Interviewer: The target is the protein component of ribonuclease P from Bacteroidota. What is its binding site like?

Designer: It spans helices, strands and loops, with hydrophobic side chains among many lysines and arginines.

Interviewer: The target sequence is: MPQTFAKSERLCSKKILSELFKKGSTSVRTFYLFPFRMLYIPQSETNPDSETSPPAIVITVPKRIFKRAVDRNLIRRRVREAYRLNKDKLGPEKTPPAYIAFLYTAKQIISFEEIEKGMKLALKKM

The starting minibinder, 65 residues long, is: PSAEEIRRMRELYDFLREFYNVLADNHAAGPDPDDPEAPFVTDEWLAEKREFLADLERELEVLEQ

Predicted starting complex, target first:
Amino acid sequence: MPQTFAKSERLCSKKILSELFKKGSTSVRTFYLFPFRMLYIPQSETNPDSETSPPAIVITVPKRIFKRAVDRNLIRRRVREAYRLNKDKLGPEKTPPAYIAFLYTAKQIISFEEIEKGMKLALKKM
Amino acid sequence: PSAEEIRRMRELYDFLREFYNVLADNHAAGPDPDDPEAPFVTDEWLAEKREFLADLERELEVLEQ
Repeated sequence: MPQTFAKSERLCSKKILSELFKKGSTSVRTFYLFPFRMLYIPQSETNPDSETSPPAIVITVPKRIFKRAVDRNLIRRRVREAYRLNKDKLGPEKTPPAYIAFLYTAKQIISFEEIEKGMKLALKKM
Repeated sequence: PSAEEIRRMRELYDFLREFYNVLADNHAAGPDPDDPEAPFVTDEWLAEKREFLADLERELEVLEQ
């Protein structure tokens, strides 16, 4: 299963980015937790229906630093796997975010273990 | 706005600037099969976002004086 993003997830990403242009928007949260700069939108009353969907996620890796596609794909794969293994640790009582953006900020490809350590802390902070 | 709100706006601006710069660089370098934003990142879209960021920075400069 190499493809993991449906059309609805891509449309949601465009909608999130559009919401950031609205005057007075304060729903977006950002923070830094190595190796990520994070943006997320809390699941609030602005998502009026079921809240049964998992968060839509985006993983962005800068080509300015990682010139080879194989390296960027490796980073995305490690970040996606760390997320998949640890999203359950938010607990069933926590309301997950609607949308999460991970911007990879390390200057080199770091180990899965380091990525997972940052992921666990980031998910707890959400 | 409060000092905390201004700080949040600056942090959001910094994130969006870096994020859109990465998307623009990735777009110029050609398709990446794992990039879910690729179909939506066009020259026109990037120009729109660049203009939005310029407006946001101008507002921040006023608020931060």

Designer: All structures and binding outcomes here are computed, not measured. Each mutant is compared with the parent sequence, the best design up to that point.

Interviewer: Does the binder mutant Asp34Tyr/Glu37Lys bind better or worse?

Designer: Worse, by prediction. In the parent, these acidic loop residues touch target Asn73 and Val58, respectively. The mutant cannot be placed reliably. Losing negative charge near a basic surface may hurt, but neither change is isolated.

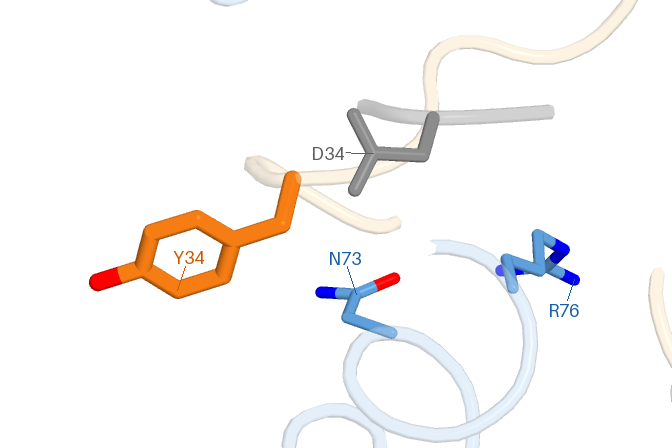
Asp34Tyr is overlaid on the parent's pose, with the old side chain gray, the new one orange, and target Asn73 and Arg76 blue. Throughout, dashed lines are the polar contacts of just the one model drawn; the discussion ignores those that don't recur across predictions.

Interviewer: Would Phe15Tyr/Glu18Ile help or hurt?

Designer: Neither, really, in the prediction. On the binder's first helix, Tyr15 keeps the ring's contacts with target Thr30, Arg37 and Leu39 and adds Met38, while position 18 trades target Leu103 for Arg37. The binder shifts and its Asp32 loses a salt bridge to target Arg76, so gains and losses may cancel.

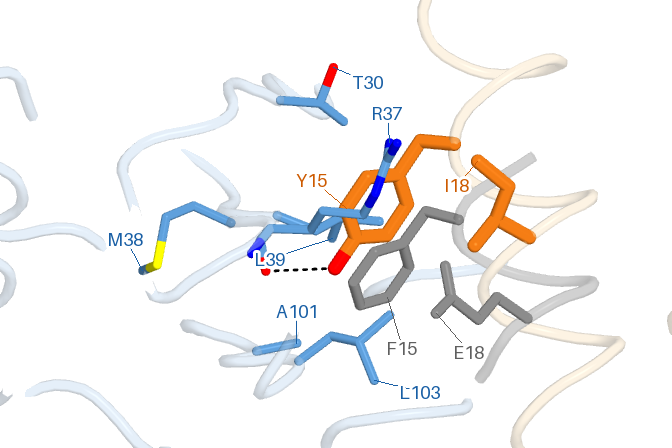
Phe15Tyr/Glu18Ile is shown with target Thr30, Arg37, Met38, Leu39 and Leu103.

Interviewer: Does Gly30Trp/Asp32Glu raise, lower or preserve binding?

Designer: It lowers predicted binding. In the parent's loop, Gly30 makes a backbone hydrogen bond to target Lys63, and Asp32 pairs with target Arg72 and Arg76. The mutant's placement is uncertain. Its charge is unchanged, so bulk or altered loop geometry may be responsible.

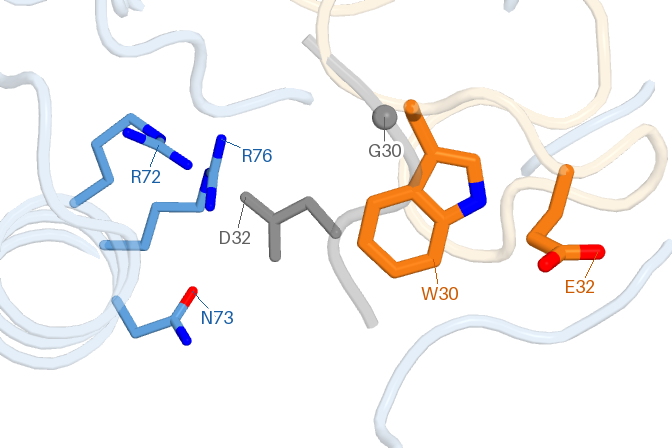
Gly30Trp/Asp32Glu is overlaid on the parent's pose near target Arg72, Asn73 and Arg76.

Interviewer: Would Val22Met hurt the binder's grip?

Designer: Yes, it is expected to weaken it. Val22, on the first helix, rests against target Pro62. No dependable arrangement emerges for methionine, whose longer side chain may not fit there.

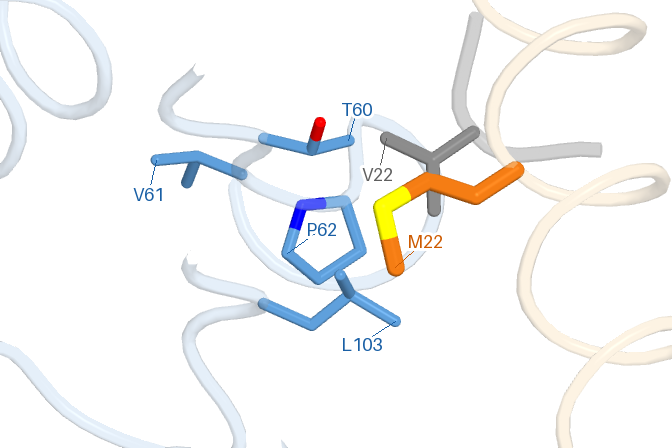
Val22Met is shown with target Thr60, Val61, Pro62 and Leu103.

Interviewer: Does Gly30Thr/Asp34Glu leave binding intact?

Designer: No, it severely impairs predicted binding. The parent's loop meets target Lys63 and Asn73 through these positions, while the mutant's contacts are unresolved. Glycine may allow a backbone shape that threonine and tryptophan resist, though both come with a second change.

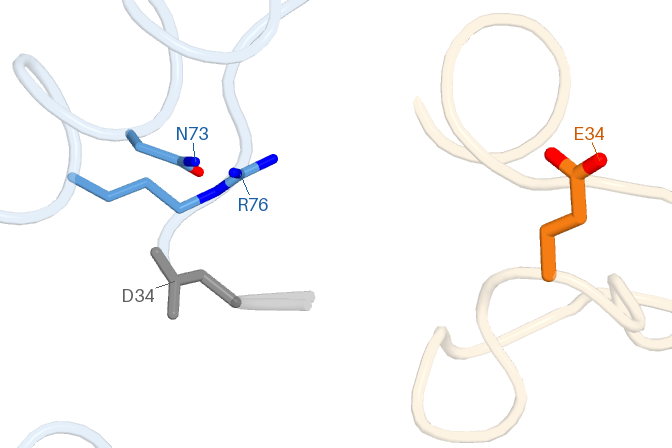
Asp34Glu is overlaid on the parent's pose near target Asn73 and Arg76.

Interviewer: Assume Phe15Trp/Lys49Val is introduced. Is binding predicted to drop?

Designer: No, it is predicted to stay about level. Trp15 keeps the old contacts, adds target Met38 and Ala101, and hydrogen-bonds to the backbone of Arg37 and Met38. On the second helix, Lys49 lies against target Phe21, whereas Val49 only grazes it and Leu17. The binder shifts and exchanges salt bridges, with no clear net benefit.

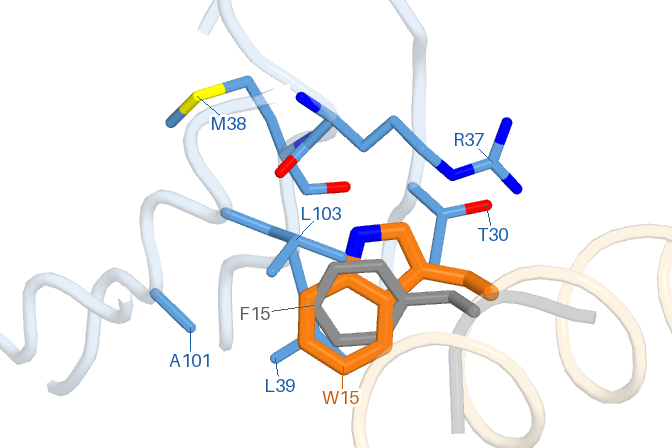
Phe15Trp is shown with target Thr30, Arg37, Met38, Leu39 and Ala101.

Interviewer: I'm considering Glu37Val. Does it bind better or worse?

Designer: Far better, by prediction, and it becomes the parent sequence. This loop position moves from target Val58 to Leu17, and binder Glu18 and Pro36 gain contacts with target Arg37 and Glu9, respectively. Valine probably suits this hydrophobic patch because it avoids the cost of stripping water from a charge.

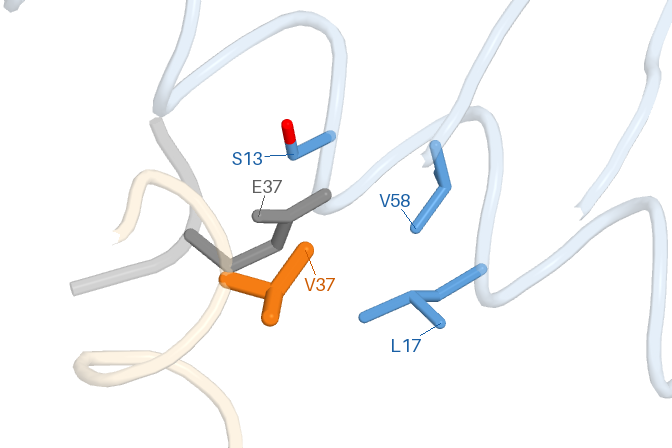
Glu37Val is shown with target Ser13, Leu17 and Val58.

Interviewer: Would Asp35Arg help or hurt that new parent?

Designer: It is predicted to hurt. Loop residue Asp35 touches target Arg76, whereas Arg35 hydrogen-bonds to the backbone of target Ser53 with the binder docked differently. Repulsion between the arginines may disfavor the original arrangement.

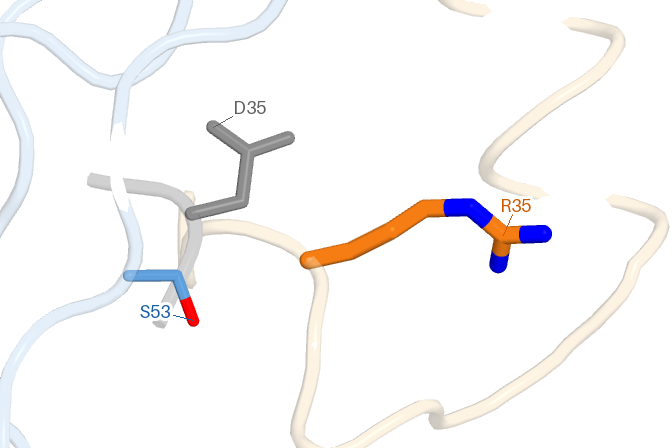
Asp35Arg is shown near target Ser53, with the parent overlaid on the mutant's pose.

Interviewer: Does Phe19Asp/Pro31Arg raise, lower or preserve binding?

Designer: It lowers predicted binding sharply. Phe19, on the first helix, nestles against target Phe21, Thr60 and Ala101, while loop residue Pro31 only brushes target Lys63. The mutant has no trustworthy placement. A charge in that largely nonpolar patch is the likelier cause, although the changes aren't separated.

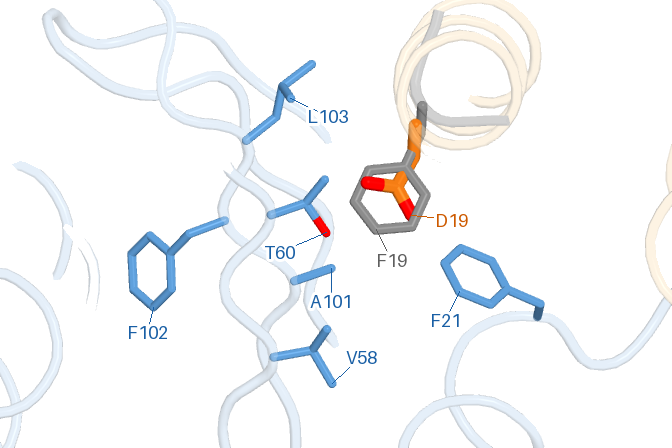
Phe19Asp is overlaid on the parent's pose near target Phe21, Val58, Thr60 and Ala101.

Interviewer: Would Asn26Glu loosen the grip?

Designer: Yes, modelled binding is much weaker. Asn26, on the first helix, hydrogen-bonds to the backbone of target Val61 and Lys63. Its amide can both donate and accept, whereas glutamate only accepts, which may explain why the mutant finds no convincing fit.

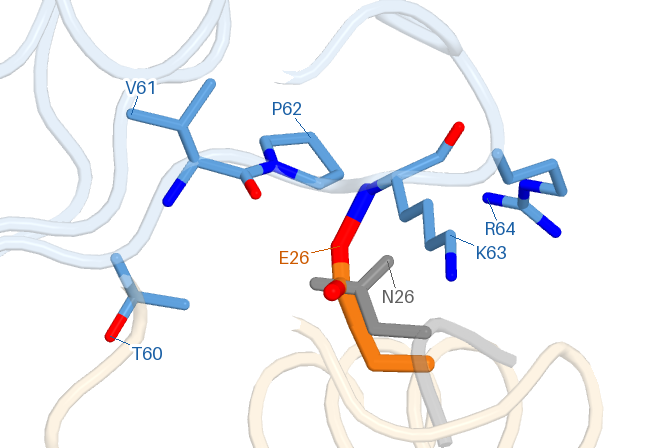
Asn26Glu is shown with target Val61, Pro62, Lys63 and Arg64.

Interviewer: Does Tyr20Val/Val37Ile leave binding intact?

Designer: Yes, and it improves predicted binding, so both changes carry forward. On the first helix, Val20 touches target Phe21 as tyrosine does. Ile37 keeps target Leu17 and also reaches Ser13 and Val58. Binder Phe19 and Trp45 gain contact with that leucine too, though some contacts with the target's strands disappear. Isoleucine may fill the patch better, but the gain belongs to the pair.

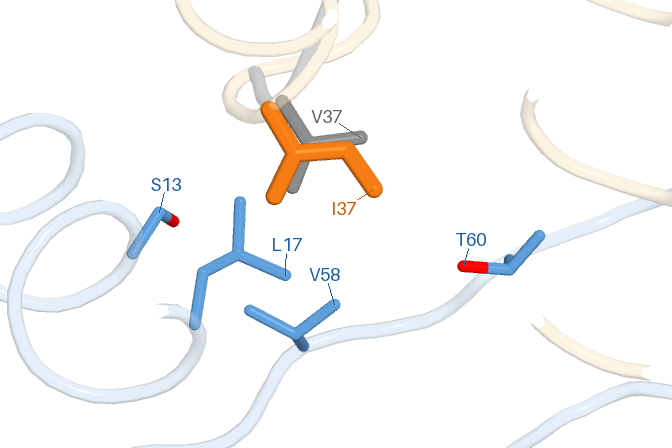
Val37Ile is shown with target Ser13, Leu17, Val58 and Thr60.

Interviewer: Suppose Phe19Ile/Lys49Met is introduced. Should binding drop?

Designer: Yes, it is predicted to drop. Position 19 loses target Leu17 and Phe21, keeping only Thr60, and position 49 moves from target Phe21 to Lys14 and Leu17. The binder shifts, and its Leu16 and Val20 also leave Phe21. New contacts near the binder's amino terminus apparently don't compensate.

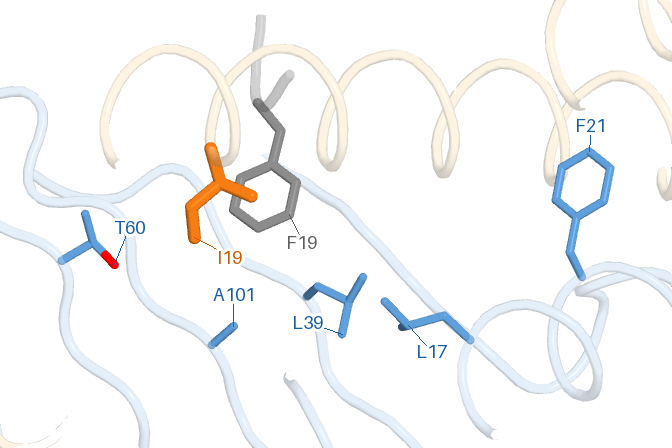
Phe19Ile is shown with target Leu17, Phe21, Leu39 and Thr60.

Interviewer: Does Phe40Trp bind better or worse?

Designer: Neither, it is predicted to be about the same, so Phe40 stays. Either ring in this loop lies against target Arg10, Lys14 and Leu17. Tryptophan adds a hydrogen bond to the Arg10 backbone, which may merely replace one to water.

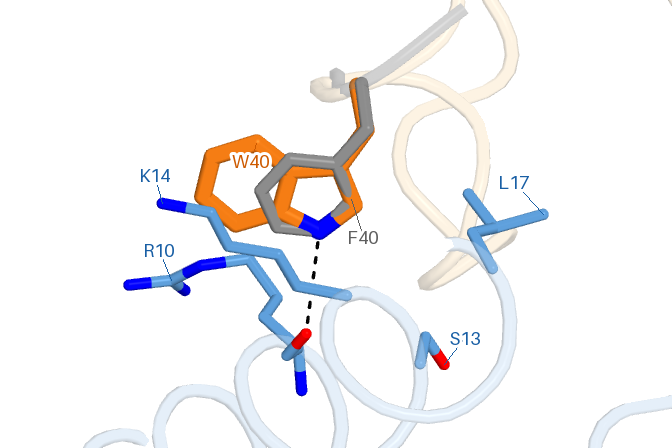
Phe40Trp is shown with target Arg10, Ser13, Lys14 and Leu17.

Interviewer: Would Leu12Arg help or hurt?

Designer: It is predicted to help, and it joins the parent sequence. Arg12, on the first helix, keeps leucine's contact with target Val28 and adds hydrogen bonds to the backbone of target Leu20 and Lys22. Its long stem probably preserves packing while its tip reaches the carbonyls. Binder Phe15 also picks up target Thr30 and Ala101.

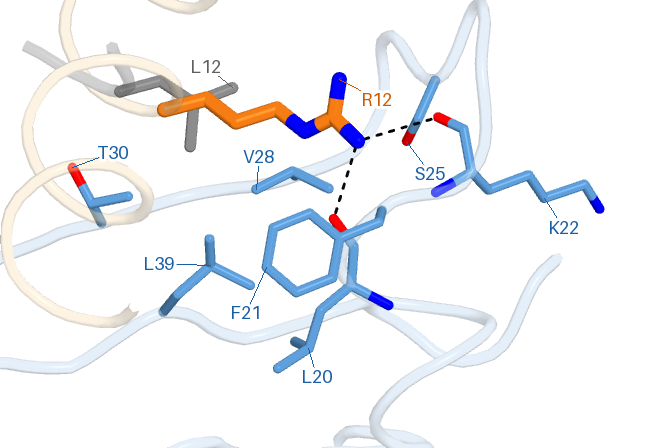
Leu12Arg is shown with target Leu20, Phe21, Lys22 and Val28.

Interviewer: Does Asp35Gln raise, lower or preserve binding?

Designer: It roughly preserves computed binding and isn't kept. Gln35 still touches target Arg76 and adds a hydrogen bond to the backbone of target Ile59, while binder Phe19 loses target Thr60. A negative charge therefore seems dispensable here, even though arginine fares worse.

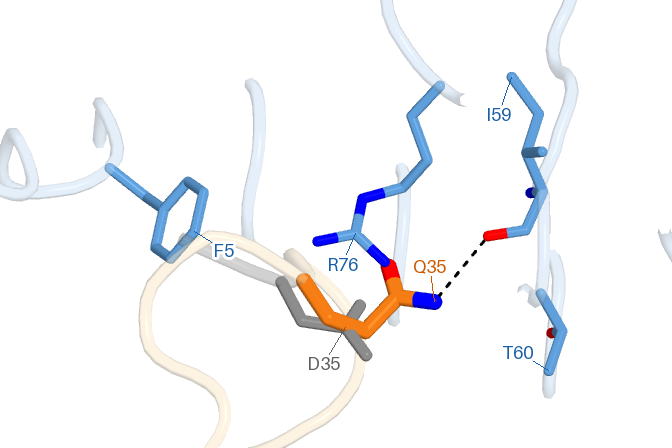
Asp35Gln is shown with target Phe5, Ile59, Thr60 and Arg76.

Interviewer: Would Pro31Lys hurt the grip?

Designer: No, binding is expected to hold steady, and the parent stays. Both residues hydrogen-bond to target Lys63 through their own backbone, which may be why the swap matters little.

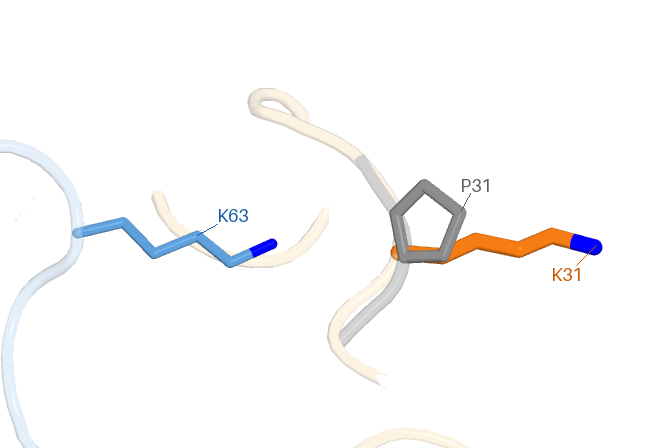
Pro31Lys is shown with target Lys63.

Interviewer: Does Glu18Met/Phe52Arg leave binding intact?

Designer: No, it impairs predicted binding. Met18 still touches target Arg37 and Leu103 but loses glutamate's salt bridge to Arg37. On the second helix, Phe52 leans on target Phe21 and Lys23, whereas Arg52 instead hydrogen-bonds to the Phe21 backbone. Either loss could be responsible.

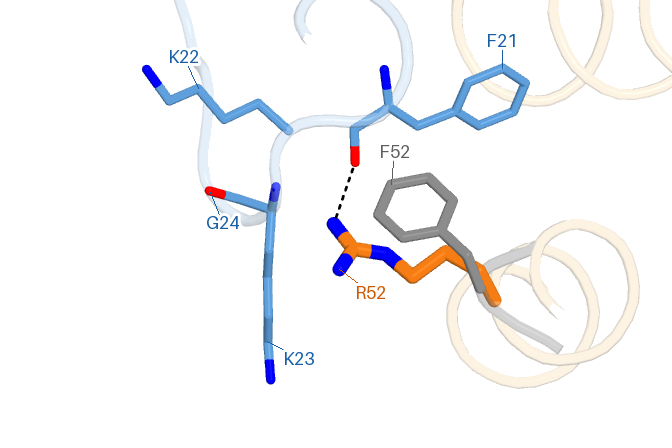
Phe52Arg is shown with target Phe21, Lys22, Lys23 and Gly24.

Interviewer: Which design is best overall?

Designer: Leu12Arg/Tyr20Val/Glu37Ile, which has a confidently modelled interface and is predicted to bind far better than the start. Its sequence is: PSAEEIRRMRERYDFLREFVNVLADNHAAGPDPDDPIAPFVTDEWLAEKREFLADLERELEVLEQ

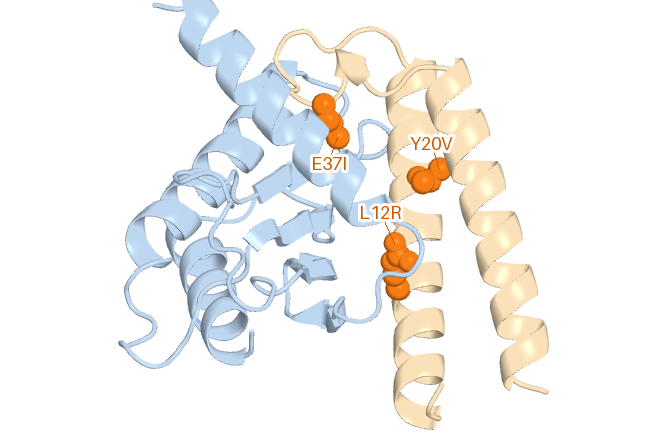
The whole final complex shows the target in pale blue, the binder in pale orange, and the changed side chains Arg12, Val20 and Ile37 as orange spheres.

Interviewer: What does this target want from a binder?

Designer: The predictions favor hydrophobic cover over target Leu17, Phe21 and Val58. The clearest case is a branched nonpolar residue at binder position 37. Paired changes also suggest keeping the binder's Phe19 and Phe52, while valine suffices at 20. Positions 15 and 40 accept larger aromatic rings without evident gain.

They also favor side chains that hydrogen-bond to the target's backbone at binder Asn26 and Arg12, though such bonds added at 35 or 40 bring no clear benefit. Binder Val22 seems best kept compact. Glu18 and Asp32 pair with target arginines and, like Gly30, look worth keeping, although that evidence comes from double changes, and one replacing Glu18 is neutral.

The predictions argue against glutamate at binder positions 26 and 37, methionine at 22, arginine at 35 and, less directly, an acid at 19 or added bulk at 30.